Fitting a minibinder to a DUF4926 domain-containing protein

This site on a DUF4926 domain-containing protein from Cyanophyceae posed a mixed chemical problem. Its strands put aromatic and aliphatic side chains beside glutamates, with an acidic loop alongside, so a binder had to cover greasy surface while accommodating charges that are costly to take out of water. Every structure and outcome here was computed, and none was tested experimentally.

Target sequence: MIEPELFDVIELLRDLPDYQLKAGQQGAIVECYENGKFEVEFSDSDGETLALCPLSSEQFIVVWKAKTKQWLSLAEKVASVVFHLSDEHRREVLDFARFLYQR

Starting binder, a helical design of 85 residues: NEEEERRLKIEMYRVLRRKATAKYKERVRENGEEEDPQSQIRYVVRTAALIMNQFKSEGIPYNPDKVTDEYVDRFIEENIEEIAQ

Structure prediction before any mutation:
């Protein structure tokens, strides 16, 4: 699992309608709390704060690590999403991956 | 105190985001390109995070007043390969 850390860039997995945010939008972690929550800031196209949201790790995936200054690979992103799935859904992902491998 | 330090950290980050956003837009316009939200976020957050991490690694207290337009311009120029990749 990729552990979220201060100033990592993250990508939302689900819409957050109360904040007018959509799945796929990216933000940056500006605070890590002791209870395992993260303060994430999203900005508009002018660089102004659009939203400042407390999020749990299952609501997003990390896409860029500030510590290593590296983007996560597509395989790492897939693994990050799968980490948050049930075993039933993980099995479905595995089945589809095996189909693609044989194709 | 801890509350004031947290406030200065957040304010410095926001100043950096605004300045880096303006610089990103200038770069895109000068290159004859179109703005791309994903490229913008990456450019802006990298710039802000690299500067914030440099302050932390050098033991310099966070302070929004230290990140002037001139400072940010120089930092971006010196780190453009990493910021723009």
């Amino acid at each position: 699992m990729i552990e979220p850390e201060l100033f990592d860039v993250i990508e939302l997995l689900r819409d957050l309608p109360d904040y007018q945010l959509k799945a796929g939008q990216q933000g940056a972690i500006v605070e890590c709390y002791e209870n395992g929550k993260f303060e994430v800031e999203f900005s508009d196209s002018d660089g102004e704060t659009l939203a400042l949201c407390p999020l749990s790790s299952e609501q997003f995936i990390v896409v860029w690590k500030a510590k290593t200054k590296q983007w996560l690979s597509l395989a790492e992103k897939v693994a990050s999403v799968v980490f948050h799935l049930s075993d039933e859904h993980r099995r479905e992902v595995l089945d589809f991956a095996r189909f693609l491998y044989q194709r | 105190n801890e509350e004031e330090e947290r406030r200065l950290k957040i304010e410095m980050y926001r100043v950096l985001r605004r300045k880096a956003t303006a610089k990103y837009k200038e770069r895109v316009r000068e290159n004859g390109e179109e703005e791309d939200p994903q490229s913008q976020i990456r450019y802006v957050v990298r710039t802000a995070a690299l500067i914030m991490n440099q302050f932390k690694s050098e033991g310099i207290p966070y302070n929004p007043d230290k990140v002037t337009d001139e400072y940010v311009d120089r930092f971006i120029e010196e780190n453009i390969e990493e910021i723009a990749q």

Each step made one replacement in the binder and was compared with the best design so far.

Q38R was predicted to leave the target held about as tightly as before. On helix 2, the glutamine had only grazed target G24 and Q26, whereas arginine rested against Q26 and formed a salt bridge with target E11. The new charge pair brought no evident benefit, and the starting design stayed.

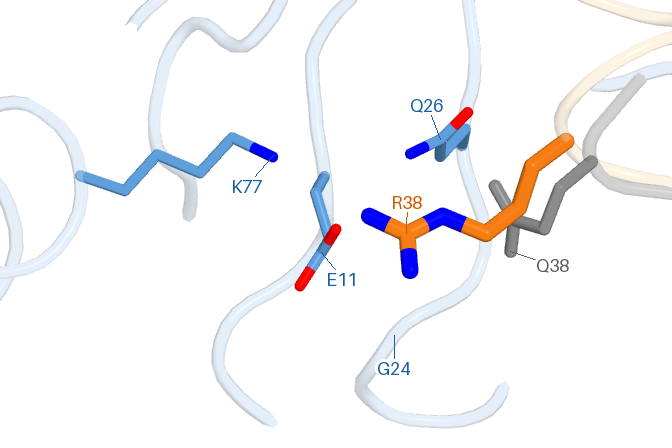
Q38R near target E11, G24 and Q26, with the old side chain in gray, the new one in orange and target residues in blue. Throughout, dashed lines are the polar contacts of just the one model drawn; the text follows the consensus of the predictions, so the two can differ.

The next step was R46Y, and predicted binding improved greatly. The helix 2 arginine had lain against target W64 and W71, while tyrosine lay against W64 and K69. An aromatic ring may have fitted better beside the tryptophan, and it removed a positive charge near the lysine. This replacement was carried forward.

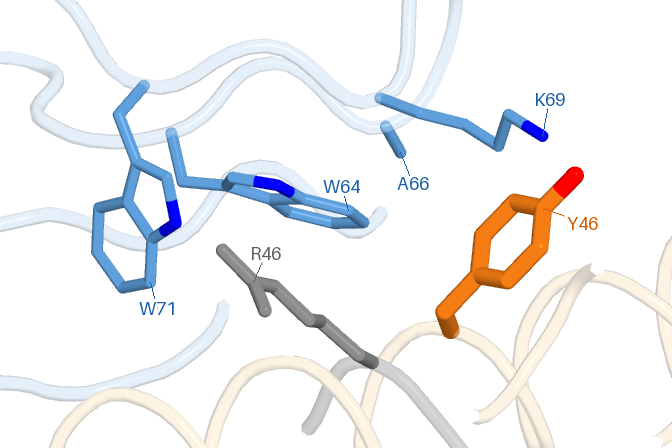
R46Y with target W64, K69 and W71.

Given R14Y, the model expected much weaker binding. On helix 1, arginine had made a salt bridge with target E41 and a hydrogen bond to target T49. Tyrosine still touched E41 but supplied neither bond, which probably explained the drop.

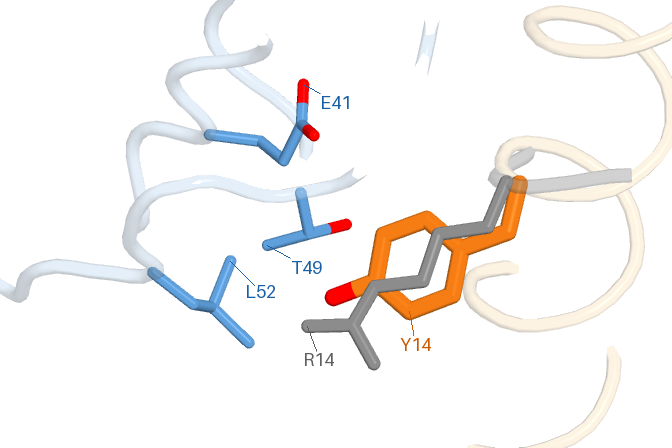
R14Y with target E41, T49 and L52.

The Q38V variant performed far worse in the predictions than the best design so far. The glutamine by now leaned on target W71, as did valine, while binder V45 lost touch with target A28. Valine's branching suits helices poorly, but the contacts alone did not explain so large a loss.

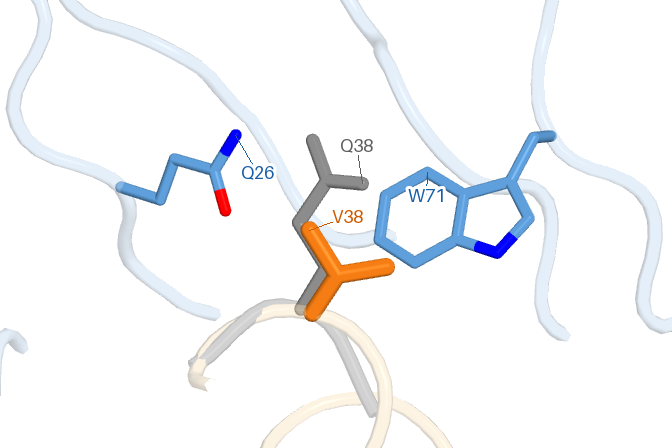
Q38V with target Q26 and W71.

Judged against the best design so far, A49W had a looser modelled hold. The helix 2 alanine had sat against target F7. Tryptophan kept that contact and reached target A66 and K67, but binder K9 and I41 parted from target L6 and Q26, respectively. The bulky ring may have nudged the binder out of position.

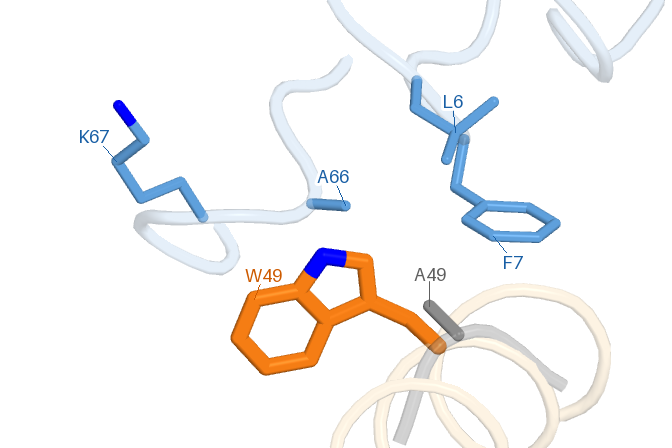
A49W with target F7, A66 and K67.

With R6K, the binder's predicted hold loosened. Early in helix 1, arginine had hydrogen-bonded to target Y33 and paired with target E39. Lysine kept the bond to Y33 but lost the salt bridge, suggesting that charge alone could not stand in for arginine's reach and broad, flat tip.

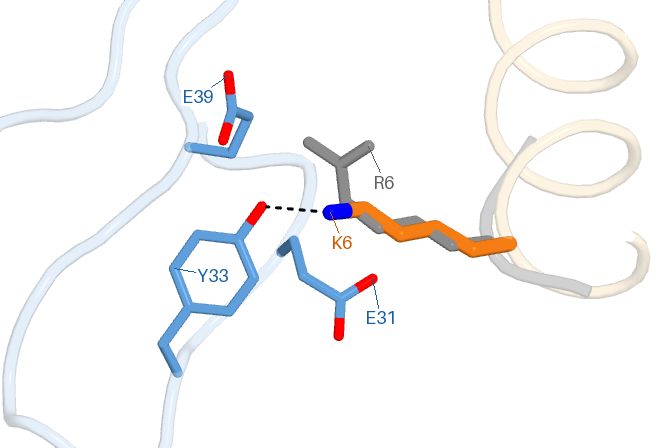
R6K with target E31, Y33 and E39.

Had I41T been adopted, the target would have been held more weakly, according to the model. The helix 2 isoleucine had covered target V9 and Q26, whereas threonine met V9 and W71. Putting a smaller, more polar side chain against V9 probably made for a poorer hydrophobic fit.

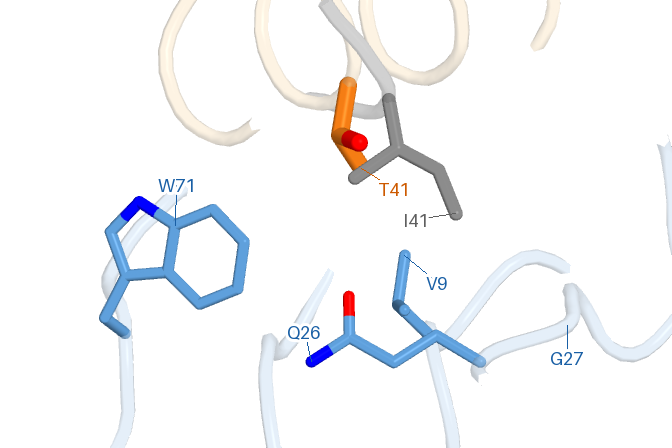
I41T with target V9, Q26 and W71.

For K9I, predicted binding worsened sharply. The helix 1 lysine had rested on target L6 and formed a salt bridge with target E31. Isoleucine did neither and merely brushed target V30, so both length and charge appeared to matter here.

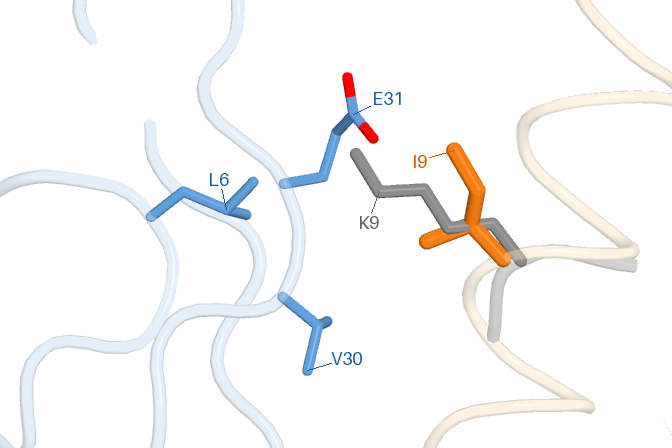
K9I with target L6, V30 and E31.

Given R6Q, the expected binding was greatly diminished. Glutamine touched target E31 but gave up arginine's bonds to target Y33 and E39. It fared worse than lysine, plausibly because lysine had at least kept the hydrogen bond and a positive charge near the glutamates.

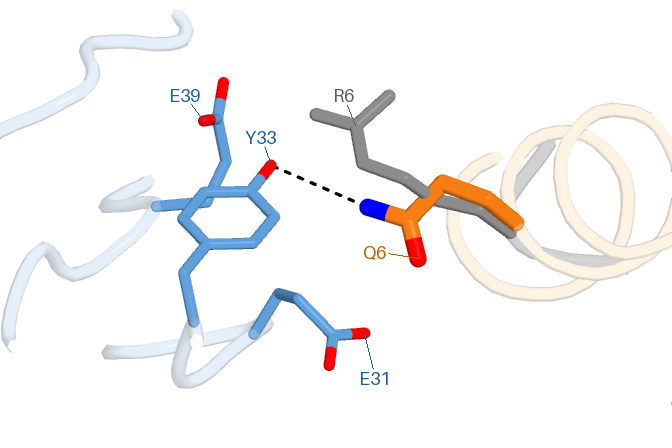
R6Q with target E31, Y33 and E39.

Against the target, E82Y was computed to perform far worse than the best design so far. From helix 3, the glutamate had lain against target K69 and formed a salt bridge with it. Tyrosine found no lasting partner, apparently costing that helix its anchor.

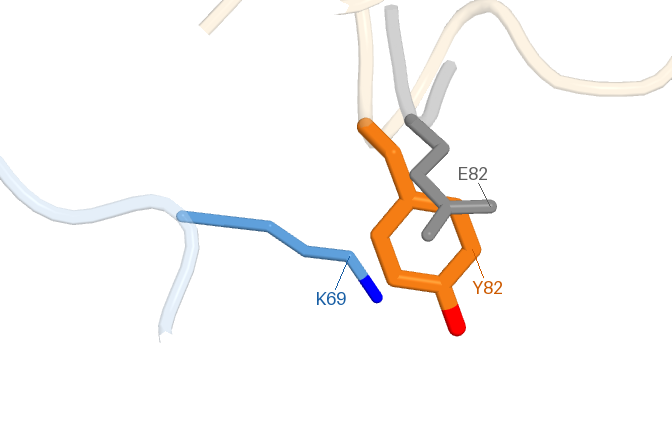
E82Y with target K69.

Compared with the best design so far, Y46I had a looser predicted grip. Isoleucine stayed against target W64 but traded target K69 for W71, the same partners that arginine had had. Hydrophobicity alone therefore seemed insufficient, and tyrosine's advantage may have lain in spanning W64 and K69.

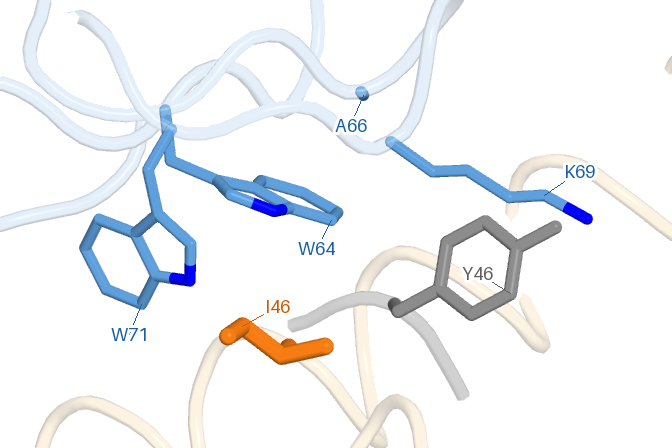
Y46I with target W64, K69 and W71.

With Y13F, the modelled hold tightened. On helix 1, both rings contacted target F7 and V30, but phenylalanine met target A28 where tyrosine had met target E41. Dropping the hydroxyl probably suited this largely nonpolar patch. The replacement was kept alongside R46Y, even though binder R6 shifted from its salt bridge with target E39 to lie against target E31 and Y33.

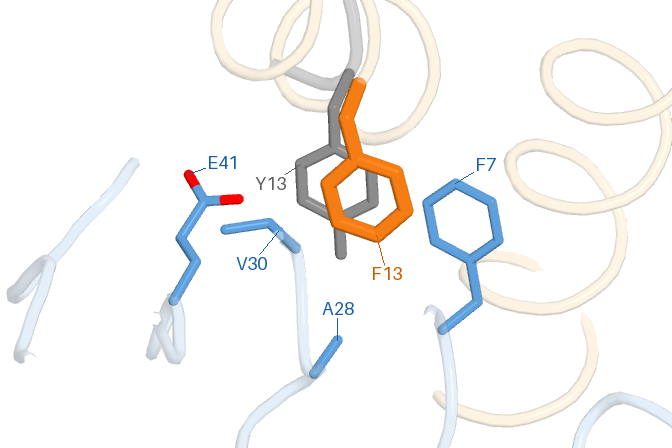
Y13F with target F7, A28, V30 and E41.

Adopting R6G would have meant a weaker hold, the model predicted. Glycine had no side chain to replace arginine's contacts with target E31 and Y33, and it may also have made the helix less stable.

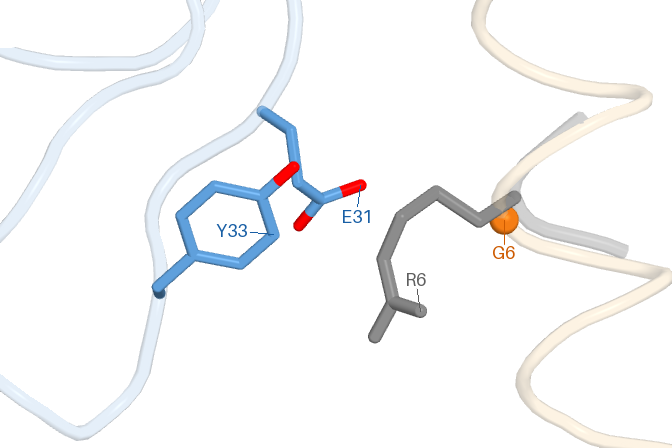
R6G with target E31 and Y33.

The step to R17V improved predicted binding greatly. The helix 1 arginine had made a salt bridge with target E41 and hydrogen bonds to target S43, T49 and the G47 backbone. Valine simply sat against G47, so the local contacts did not explain the gain. Perhaps burying arginine beside binder R14, which also paired with E41, had cost more than its bonds repaid. Elsewhere, binder R6 regained target E39 and binder K9 bonded to the backbone of target V30. This replacement was carried forward too.

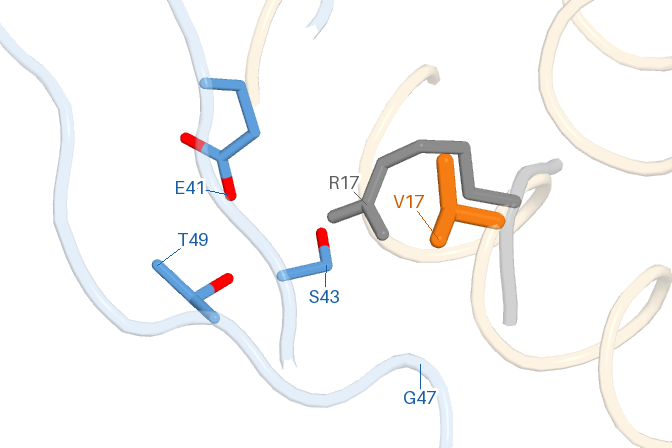
R17V with target E41, S43, G47 and T49.

Given T21L, the model expected far poorer binding. The helix 1 threonine had nestled against D46 and G47 in the target's acidic loop. Leucine touched only D46, and binder Q40 lost its hydrogen bond to the backbone of target S45, as though the larger side chain had crowded the loop.

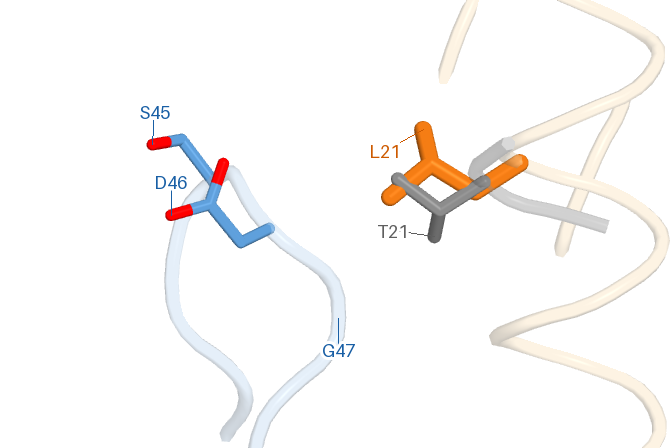
T21L with target S45, D46 and G47.

The T21S variant did far worse in the model than the best design so far. Serine kept a hydroxyl but only skimmed target S45, D46 and G47. Taken with the leucine result, this suggested a closely sized space that threonine's methyl group helped to fill.

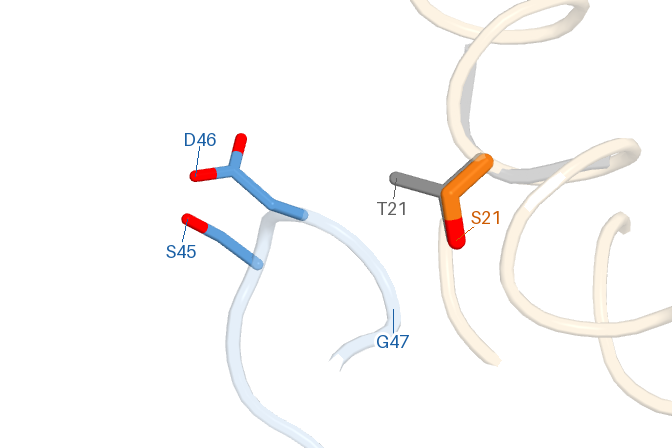
T21S with target S45, D46 and G47.

Set beside the best design so far, Q38Y had a much looser predicted hold. Tyrosine touched target W71 as glutamine had, but binder R42, I41 and N53 lost target W71, Q26 and F7, respectively. The ring may have taken up room at the expense of other helix 2 contacts.

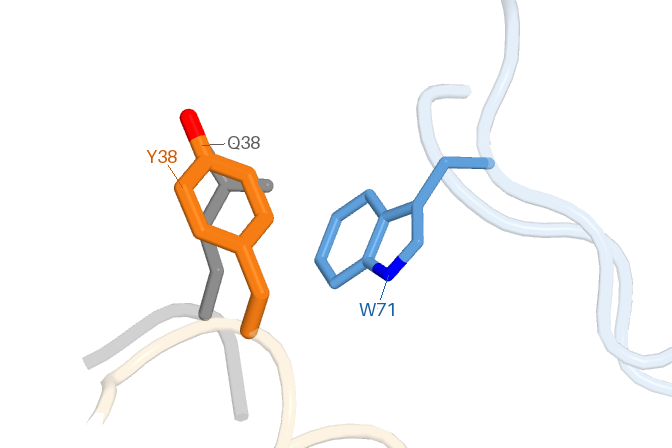
Q38Y with target W71.

The best design overall combined Y13F, R17V and R46Y, and its modelled interface was confident. It was predicted to bind far better than the start.

Final sequence: NEEEERRLKIEMFRVLVRKATAKYKERVRENGEEEDPQSQIRYVVYTAALIMNQFKSEGIPYNPDKVTDEYVDRFIEENIEEIAQ

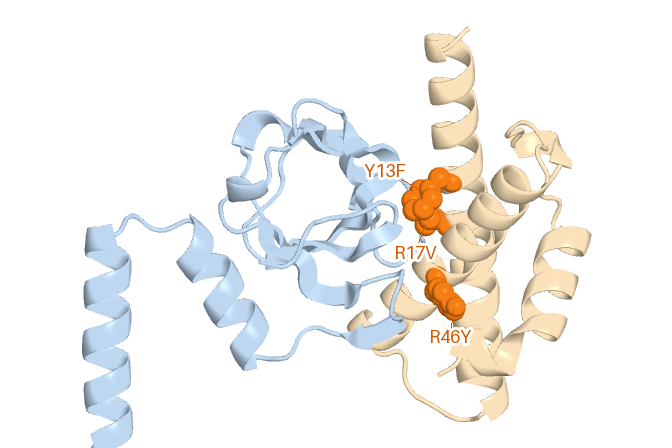
The whole final complex, with the target in pale blue, the binder in pale orange and the side chains that differ from the start as orange spheres.

For this target, the predictions favored long, positive side chains on helix 1 facing the glutamates: binder R6 at target Y33 and E39, binder K9 at target E31, and binder R14 at target E41 and T49. On helix 3, they favored the opposite charge, with binder E82 meeting target K69. The nonpolar surface was best served by phenylalanine at binder position 13, isoleucine at 41 and tyrosine at 46. Against the acidic loop, compact side chains came out ahead, with valine at 17 and threonine at 21.

The predictions argued against giving up those charge pairs, putting tryptophan at 49, using valine or tyrosine at 38, or going larger or smaller at 21. They also gave no reason to add arginine wherever a target acid was within reach, since it made no clear difference at 38 and did far worse than valine at 17.